# Substitutions in an antibody Fv against a bacterial NUDIX domain-containing protein

The target was a bacterial NUDIX domain-containing protein: MDCTFKTDEGKFNFRVGALIKDYENGGRGRILMVRNPAERPNVWYSVGGRVQYGETLEEAVLRELKEETGFTCEVERLCALHENFFTANDGTPYHEISGYFLVKMTDELRAIQTGHLTTGGPNGEYLEWIDLNDLEGKTIFPNFFTTVDFSKETGILHFIKHGNDTELRAK

The starting Fv, numbered sequentially along each chain, was: VH: EVQLQESGPGLVKPSETLSLTCTVSGDLFGNVYWNWIRQPPGRALEWMGYILALDITKYSLSLRSRITISRDTSKNQYSLRLSSVTAADTAMYYCALLLVGRRYKYYWGQGTTVTVSS VL: DIVLTQSPSSLSASVGDRVTITCRASESNKRLFIIDLHWFQQKPGKAPKLLIYLVKNLASGVPSRFSGSGSGTDFTLTISSLQPEDFATYYCQQKHNSLFTFGQGTKLEIK

Predicted complex (target, then binder):
Amino acid sequence: MDCTFKTDEGKFNFRVGALIKDYENGGRGRILMVRNPAERPNVWYSVGGRVQYGETLEEAVLRELKEETGFTCEVERLCALHENFFTANDGTPYHEISGYFLVKMTDELRAIQTGHLTTGGPNGEYLEWIDLNDLEGKTIFPNFFTTVDFSKETGILHFIKHGNDTELRAK
Amino acid sequence: EVQLQESGPGLVKPSETLSLTCTVSGDLFGNVYWNWIRQPPGRALEWMGYILALDITKYSLSLRSRITISRDTSKNQYSLRLSSVTAADTAMYYCALLLVGRRYKYYWGQGTTVTVSS
Amino acid sequence: DIVLTQSPSSLSASVGDRVTITCRASESNKRLFIIDLHWFQQKPGKAPKLLIYLVKNLASGVPSRFSGSGSGTDFTLTISSLQPEDFATYYCQQKHNSLFTFGQGTKLEIK
Repeated sequence: MDCTFKTDEGKFNFRVGALIKDYENGGRGRILMVRNPAERPNVWYSVGGRVQYGETLEEAVLRELKEETGFTCEVERLCALHENFFTANDGTPYHEISGYFLVKMTDELRAIQTGHLTTGGPNGEYLEWIDLNDLEGKTIFPNFFTTVDFSKETGILHFIKHGNDTELRAK
Repeated sequence: EVQLQESGPGLVKPSETLSLTCTVSGDLFGNVYWNWIRQPPGRALEWMGYILALDITKYSLSLRSRITISRDTSKNQYSLRLSSVTAADTAMYYCALLLVGRRYKYYWGQGTTVTVSS
Repeated sequence: DIVLTQSPSSLSASVGDRVTITCRASESNKRLFIIDLHWFQQKPGKAPKLLIYLVKNLASGVPSRFSGSGSGTDFTLTISSLQPEDFATYYCQQKHNSLFTFGQGTKLEIK
């Protein structure tokens, strides 16, 4: 059962996401992202999903990694906490809390080719490598996957997003 | 339906190179390990190695110095080369695909026997 | 590189018996929550067949009398009521550090 609930004022979600970054692509590297072209053709989002009742965040992200990439993965650490306040396309306000994990890179993950379906159907989600030197015309969510080099961080960064305004808090 | 067929010489002389090809038919979707697995007569299965997309390979530690696995995607084939063979390399050789995802599927060839003898 | 040790190496059993086969890994990463530990059945002259994947999940078409369990270094395959077609050799296999390894096998014979 997903850790989600409705209120009279909107919906709450608790999610995890995976930062899968390959520095061997040269330059700023590349990240493995997900896109649903039928629903949001210009938005790439992290591998991840809702936390299920009884899971730790690490368990949830490892389950999502397995489901979406097919490979058994390991994480290095929880690298970001993201609070996201947004309005969905149907007008519903959302309060979303997400934990993001830095994933240990493997040769298996590097072998994933852009355009592979995840375990969804034909109109489902696709795995795509995004070259961080070529972001023109692409919306990357969360945006800090493209702006922060987590290999140079040792703690958990805290981001708060209200609509289009994103704020990094030092604590 | 995915089907696999091993082919190659059944007899190889000591010190020479064992060479096998696996021909794959049918459509594969998802992430796949393209394995070679062998079984000496009356003995346990032995994983030899796999190849992934982009020709990324992993080999068992005991065979690493003598083994090469390669793919020819234009022919939907992958191959095994094992150099400097001895009688200990006499075995049934299987190609096998592990498809990973929501469900795991293993596809096996029927196997081909290779005997190392003078 | 890990070693998988199966116990017993062979056993005799009768149709209807409950059978338990164990697989022990020489190393464990206790931080792993998803373990690439699989079970195979092999009949003489045939390629192996996947029974159980990721410790406990039944492969497609596998009867529910087969079950898997375990954690850490110790894993178990159970056949709840042995059938005539279950007399075969059983192997565990684990992926550890990107390398696969098979156990030495357990031969199950009719008594």

All structures and binding effects described here came from computation rather than measurement.

## Round 1: heavy V100R and G101R

Both substitutions lay in CDR-H3. Heavy Val100 had rested against target Gly70 and Phe71, while heavy Gly101 had grazed target Gly70 and Thr119. The prediction for the pair was that binding fell sharply.

No reliable binding mode emerged. Two long, charged side chains probably could not fit so close to the target, though either might have been responsible. The starting design remained the running best.

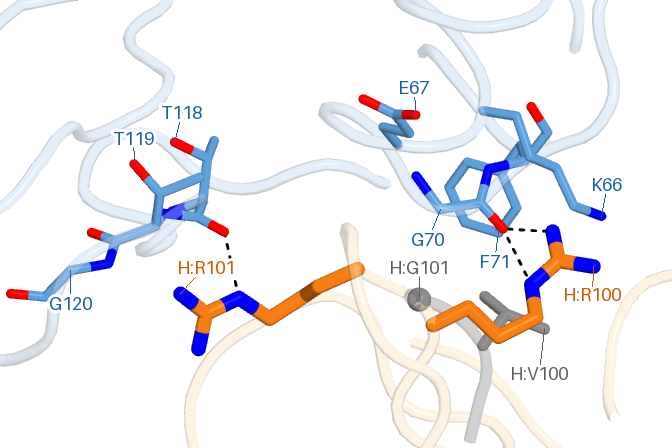
Heavy V100R and G101R near target Gly70, Phe71 and Thr119, with old side chains gray, new ones orange and target residues blue. These views use one predicted model apiece and draw its polar contacts as dashes; only those that persist from model to model count as bonds in the text.

## Round 2: heavy G30S and R102S

Heavy Gly30, in CDR-H1, had brushed target His116, and heavy Arg102, in CDR-H3, had leaned on target Thr119. Against the target, these substitutions made for an essentially unchanged binder in the prediction.

Ser30 still skimmed His116, whereas Ser102 had no lasting contact. The arginine apparently contributed little at this stage, unless the two changes offset each other. Neither was retained.

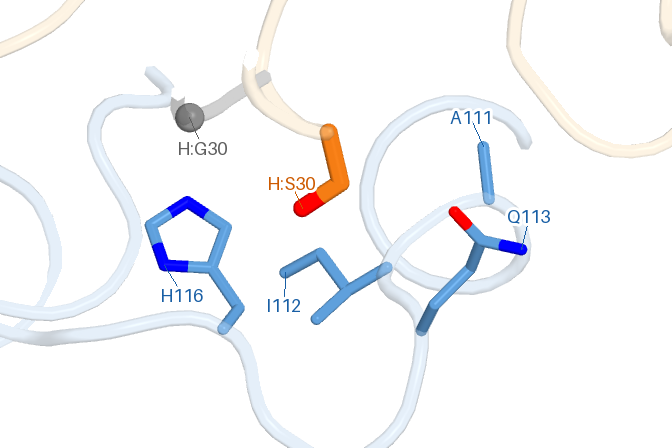
Heavy G30S near target Gln113 and His116, with the old binder laid onto the new pose.

## Round 3: heavy V100Y

This substitution replaced only the valine that sat against target Gly70 and Phe71. As a variant of the running best, V100Y was predicted to be a much weaker binder.

It could not be placed on the target with confidence and was discarded. Together with round 1, this suggested that the site had room for a compact side chain but not a long or aromatic one.

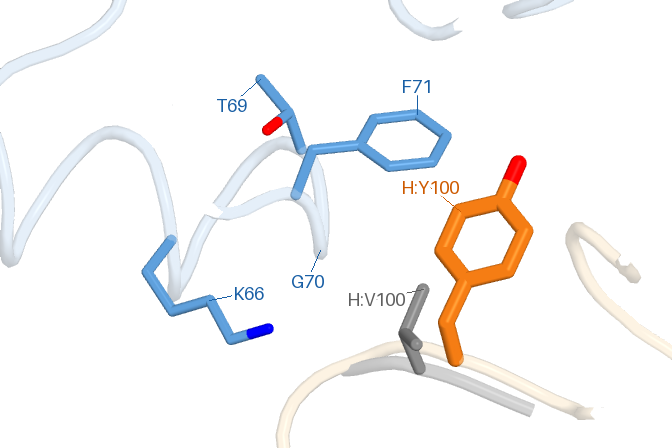
Heavy V100Y beside target Gly70 and Phe71.

## Round 4: light D36R

Light Asp36, in CDR-L1, had formed a hydrogen bond with target Thr72. When D36R was applied, contact with the target was expected to weaken greatly.

No dependable complex was obtained, and the aspartate stayed. Arginine probably overfilled a site suited to a short acid, while bringing positive charge near target Lys66.

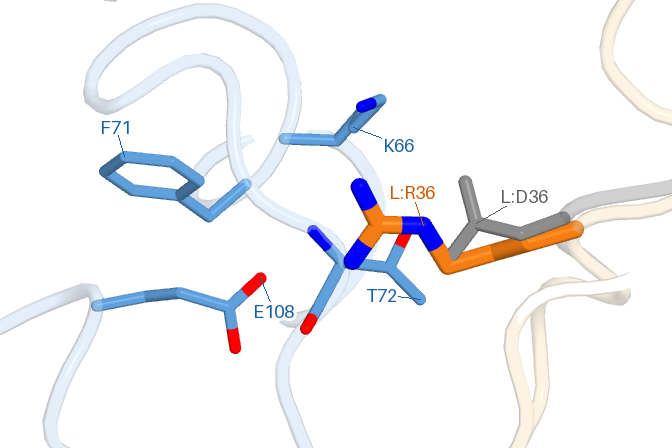
Light D36R near target Lys66 and Thr72, with the variant laid onto the earlier design's pose.

## Round 5: heavy A53V

Heavy Ala53, in CDR-H2, had nestled against target Ala111 and Gln113. The computed verdict on A53V was a steep drop in binding.

The variant found no convincing position and was set aside. Valine branches immediately beside the backbone, a shape that may have crowded this close contact or disturbed the loop.

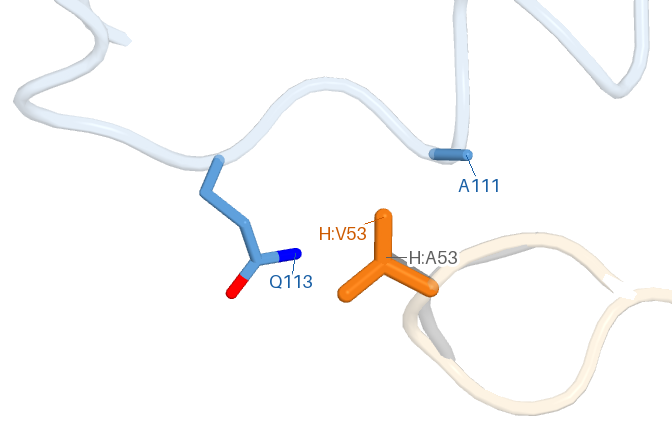
Heavy A53V beside target Ala111 and Gln113.

## Round 6: heavy F29N with light L32M and I34L

Heavy Phe29, in CDR-H1, had made no persistent contact. In CDR-L1, light Leu32 had touched target Glu74, and light Ile34 had lain against target Lys66 and Thr72. Together, the substitutions made for a better predicted binder and gave a new running best.

Asn29 lightly touched target Leu117, Met32 reached both Thr72 and Glu74, and Leu34 kept Lys66 but left Thr72. Light Ser98 lost its hydrogen bond to target Glu108. Flexible methionine may have fitted the surface better, and asparagine may have suited an exposed edge, but no single change could be credited.

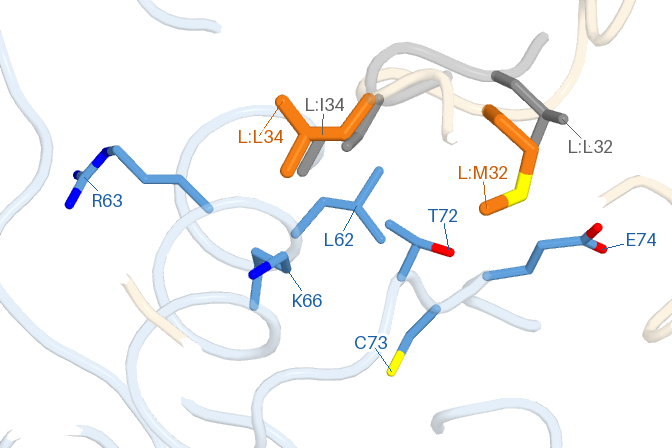
Light I34L and L32M near target Lys66, Thr72 and Glu74.

## Round 7: heavy A53P

The alanine against target Ala111 and Gln113 was next replaced by proline. As a variant of the running best, A53P was modelled as a stronger binder, and it was carried forward.

Pro53 kept both contacts, and the gains appeared elsewhere. The heavy Gly30 backbone formed a hydrogen bond to target His116, while heavy Arg102 gained a backbone-to-backbone hydrogen bond with target Glu67 and a salt bridge with Glu68. Some packing around target Asp107, Glu108 and Arg110 was lost. Unlike valine, proline closes its side chain onto the backbone, so it plausibly steadied CDR-H2 without the same crowding.

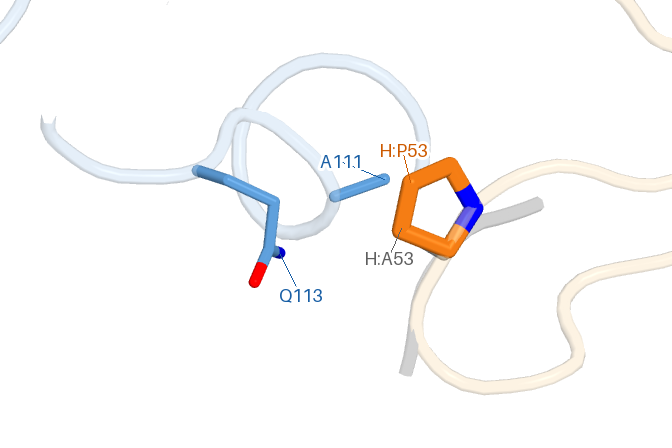
Heavy A53P beside target Ala111 and Gln113.

## Round 8: light D36E

By now, light Asp36 held a salt bridge with target Lys66 as well as its hydrogen bond to Thr72. With D36E applied, binding was expected to weaken markedly.

Glu36 still bonded to Thr72 but lost the salt bridge, and the binder shifted. The heavy Gly30 and Arg102 backbone hydrogen bonds disappeared, although heavy Lys58 paired with target Asp107. Since even one extra methylene was poorly tolerated, length seemed to matter here, not just charge. Aspartate was kept.

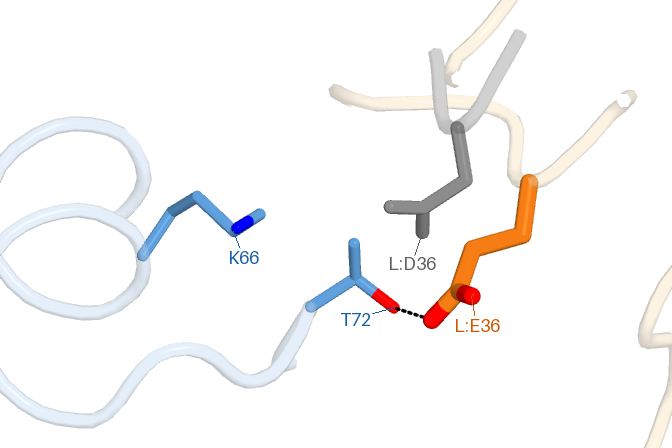
Light D36E beside target Lys66 and Thr72.

## Round 9: heavy I56A and light F33W

Heavy Ile56, in CDR-H2, had covered target Asp107 and Ala111, and light Phe33, in CDR-L1, had rested on target Glu59 and Leu62. For this pair, predicted binding went down.

Ala56 reached only Asp107, and the larger Trp33 found no new partners. Heavy Pro53 also lost target Gln113, although some packing formed elsewhere. Reduced nonpolar cover of Ala111 was a plausible cause, but a cost from tryptophan could not be excluded. Both were dropped.

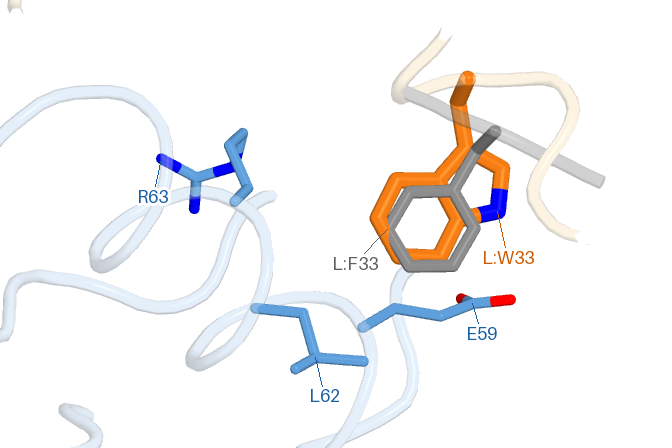
Light F33W near target Glu59, Leu62 and Arg63.

## Round 10: heavy L54Q

Heavy Leu54, in CDR-H2, had only skirted target Arg110, Ala111 and Gln113. Against the target, L54Q made for a worse binder in the calculation and was not kept.

Gln54 formed a hydrogen bond to the Arg110 backbone, and heavy Lys58 paired with target Asp107. However, heavy Pro53 lost Ala111, and heavy Arg102 lost its backbone bond to target Glu67 and its salt bridge with Glu68. The new bonds seemed to come at the price of a better overall seating.

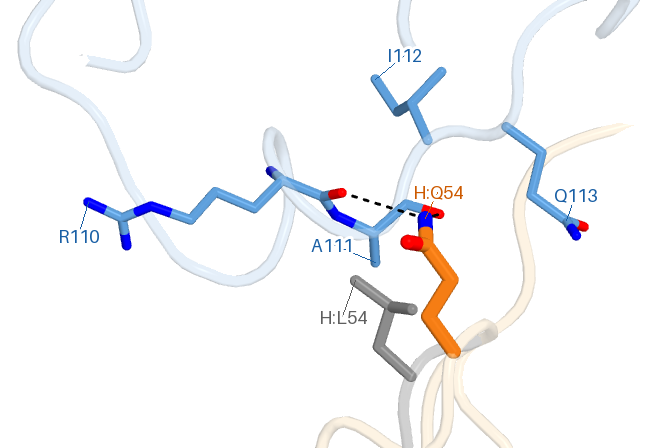
Heavy L54Q near target Arg110, Ala111 and Gln113.

## Round 11: heavy N31Y and R102H with light K30N

Heavy Asn31 had formed hydrogen bonds to target His116 and the Thr69 backbone while touching Phe71. Heavy Arg102 had paired with target Glu67 and Glu68, and light Lys30 with target Glu74. The variant was predicted to bind far more weakly than the running best.

It yielded no trustworthy complex and was abandoned. Removing two positive charges facing acidic residues, while enlarging a closely held asparagine, probably disrupted too much, but the effects could not be separated.

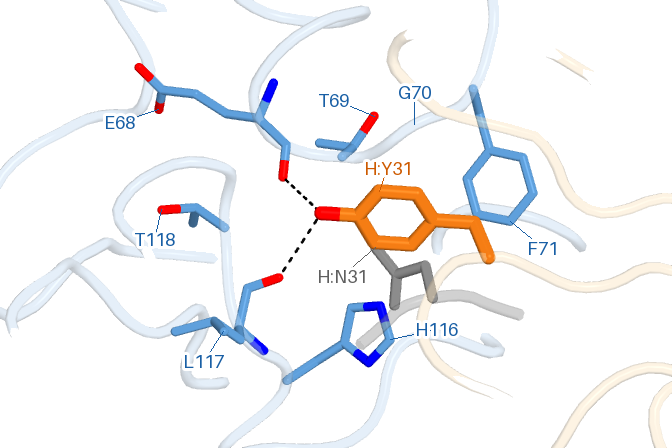
Heavy N31Y near target Thr69, Phe71 and His116.

## Round 12: heavy Y33D, Y50L and G101E

Heavy Tyr33 had lain against target Phe71 and formed a hydrogen bond with Glu108. Heavy Tyr50 had grazed the same glutamate, and heavy Gly101 had brushed target Lys66, Glu67 and Gly70. With these substitutions applied, contact was expected to weaken severely.

The binder's placement became uncertain, and none was adopted. The new acids may have been repelled by Glu108 and Glu67. As in round 1, any large side chain at position 101 may also have lacked room.

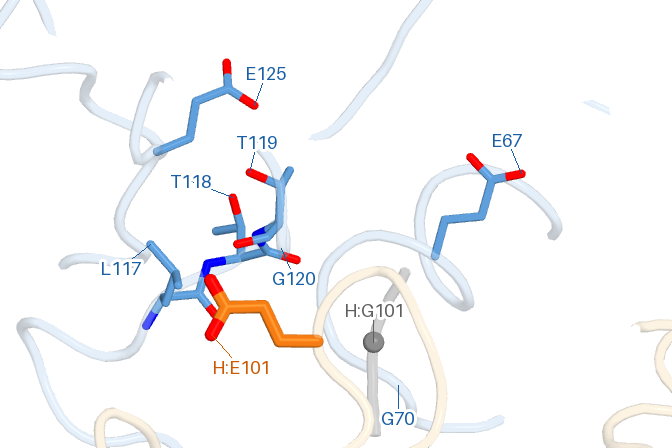
Heavy G101E near target Glu67, Gly70 and Thr119, with the variant laid onto the earlier design's pose.

## Round 13: heavy I56T and light L54R

Heavy Ile56 had spanned target Asp107 and Ala111, while light Leu54, in CDR-L2, had rested against target Lys66. The computed result was a decline in binding, so the running best stood.

Thr56 lost Ala111, as alanine had in round 9. Arg54 still touched Lys66 but placed like charges close together. Either lost packing or repulsion could have explained the decline.

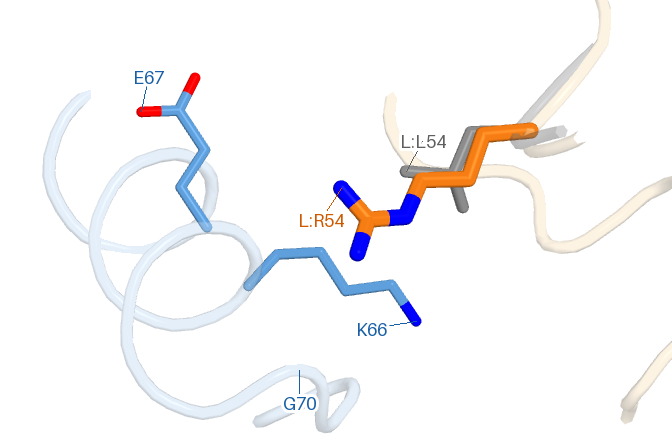
Light L54R near target Lys66 and Glu67.

## Round 14: heavy N29I and P53G

In the running best, heavy Asn29 had formed hydrogen bonds to the backbone of target Gly115 and Leu117, and heavy Pro53 had sat against target Ala111 and Gln113. These substitutions made for a poorer predicted binder and were rejected.

Ile29 made no stable contact, Gly53 merely brushed Ala111, and the heavy Gly30 and Arg102 backbone bonds were lost. Isoleucine cannot replace an amide's hydrogen bonds, and glycine probably loosened the loop, so both may have contributed.

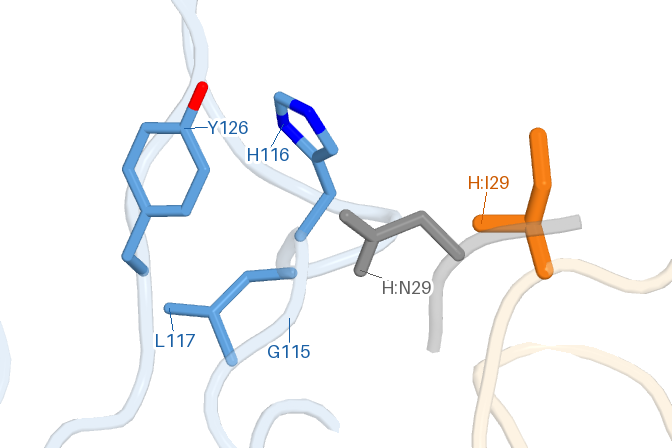
Heavy N29I near target Gly115, His116 and Leu117.

## Round 15: heavy V32I and light R31Y

Heavy Val32, in CDR-H1, had no consistent target contact, whereas light Arg31, in CDR-L1, had formed a hydrogen bond to the target Cys73 backbone. The variant was predicted to be a stronger binder and became the running best.

Tyr31 lay against target Glu59 and Leu62 and formed a hydrogen bond with Glu58. Light Phe33 gained target Arg63, and heavy Lys58 regained its salt bridge with target Asp107. A ring with a hydroxyl appeared to suit this partly nonpolar, partly acidic helix. Ile32 stayed off the interface, but an indirect contribution remained possible.

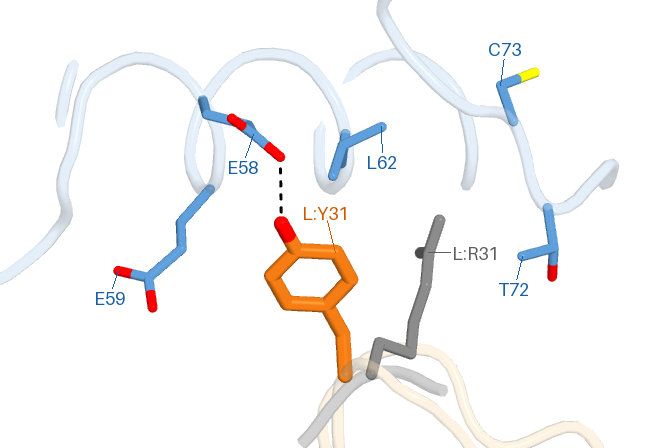
Light R31Y near target Glu58, Glu59, Leu62 and Cys73.

## The final design

The best design overall carried heavy F29N, V32I and A53P with light R31Y, L32M and I34L. It was predicted to bind far better than the starting Fv, through a confidently modelled interface.

Its sequence was: VH: EVQLQESGPGLVKPSETLSLTCTVSGDLNGNIYWNWIRQPPGRALEWMGYILPLDITKYSLSLRSRITISRDTSKNQYSLRLSSVTAADTAMYYCALLLVGRRYKYYWGQGTTVTVSS VL: DIVLTQSPSSLSASVGDRVTITCRASESNKYMFLIDLHWFQQKPGKAPKLLIYLVKNLASGVPSRFSGSGSGTDFTLTISSLQPEDFATYYCQQKHNSLFTFGQGTKLEIK

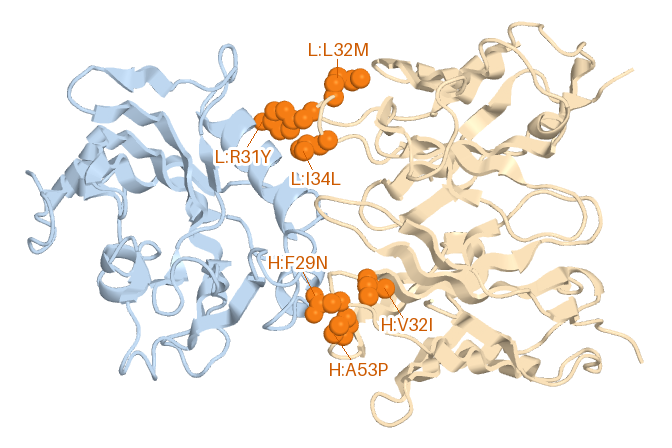
The whole final complex, with the target pale blue, the binder pale orange and side chains that differ from the start as orange spheres.

## What the predictions favored

Along the target helix from Glu58 to Glu68, the predictions favored aromatic residues at light 31 and 33 over Leu62, and leucines at light 34 and 54 beside Lys66. A short acid at light 36 linked Lys66 and Thr72, while heavy Arg102 engaged Glu67 and Glu68.

Around target Gly70 and Phe71, they favored compact heavy Val100 and Gly101, with heavy Asn31 and Tyr33 combining packing and hydrogen bonds. The target loop from Gly115 to Leu117 suited the amides of heavy Asn29 and Asn31. Target Ala111 suited nonpolar heavy Leu52, Pro53 and Ile56, with heavy Lys58 and light Lys95 meeting nearby Asp107 and Glu108.

The clearest things to avoid were bulk at heavy 100, a longer side chain at light 36, valine at heavy 53 and glutamine at heavy 54. Combined substitutions argued more tentatively against shrinking heavy 56, adding positive charge beside target Lys66, or placing acids opposite target Glu67 and Glu108.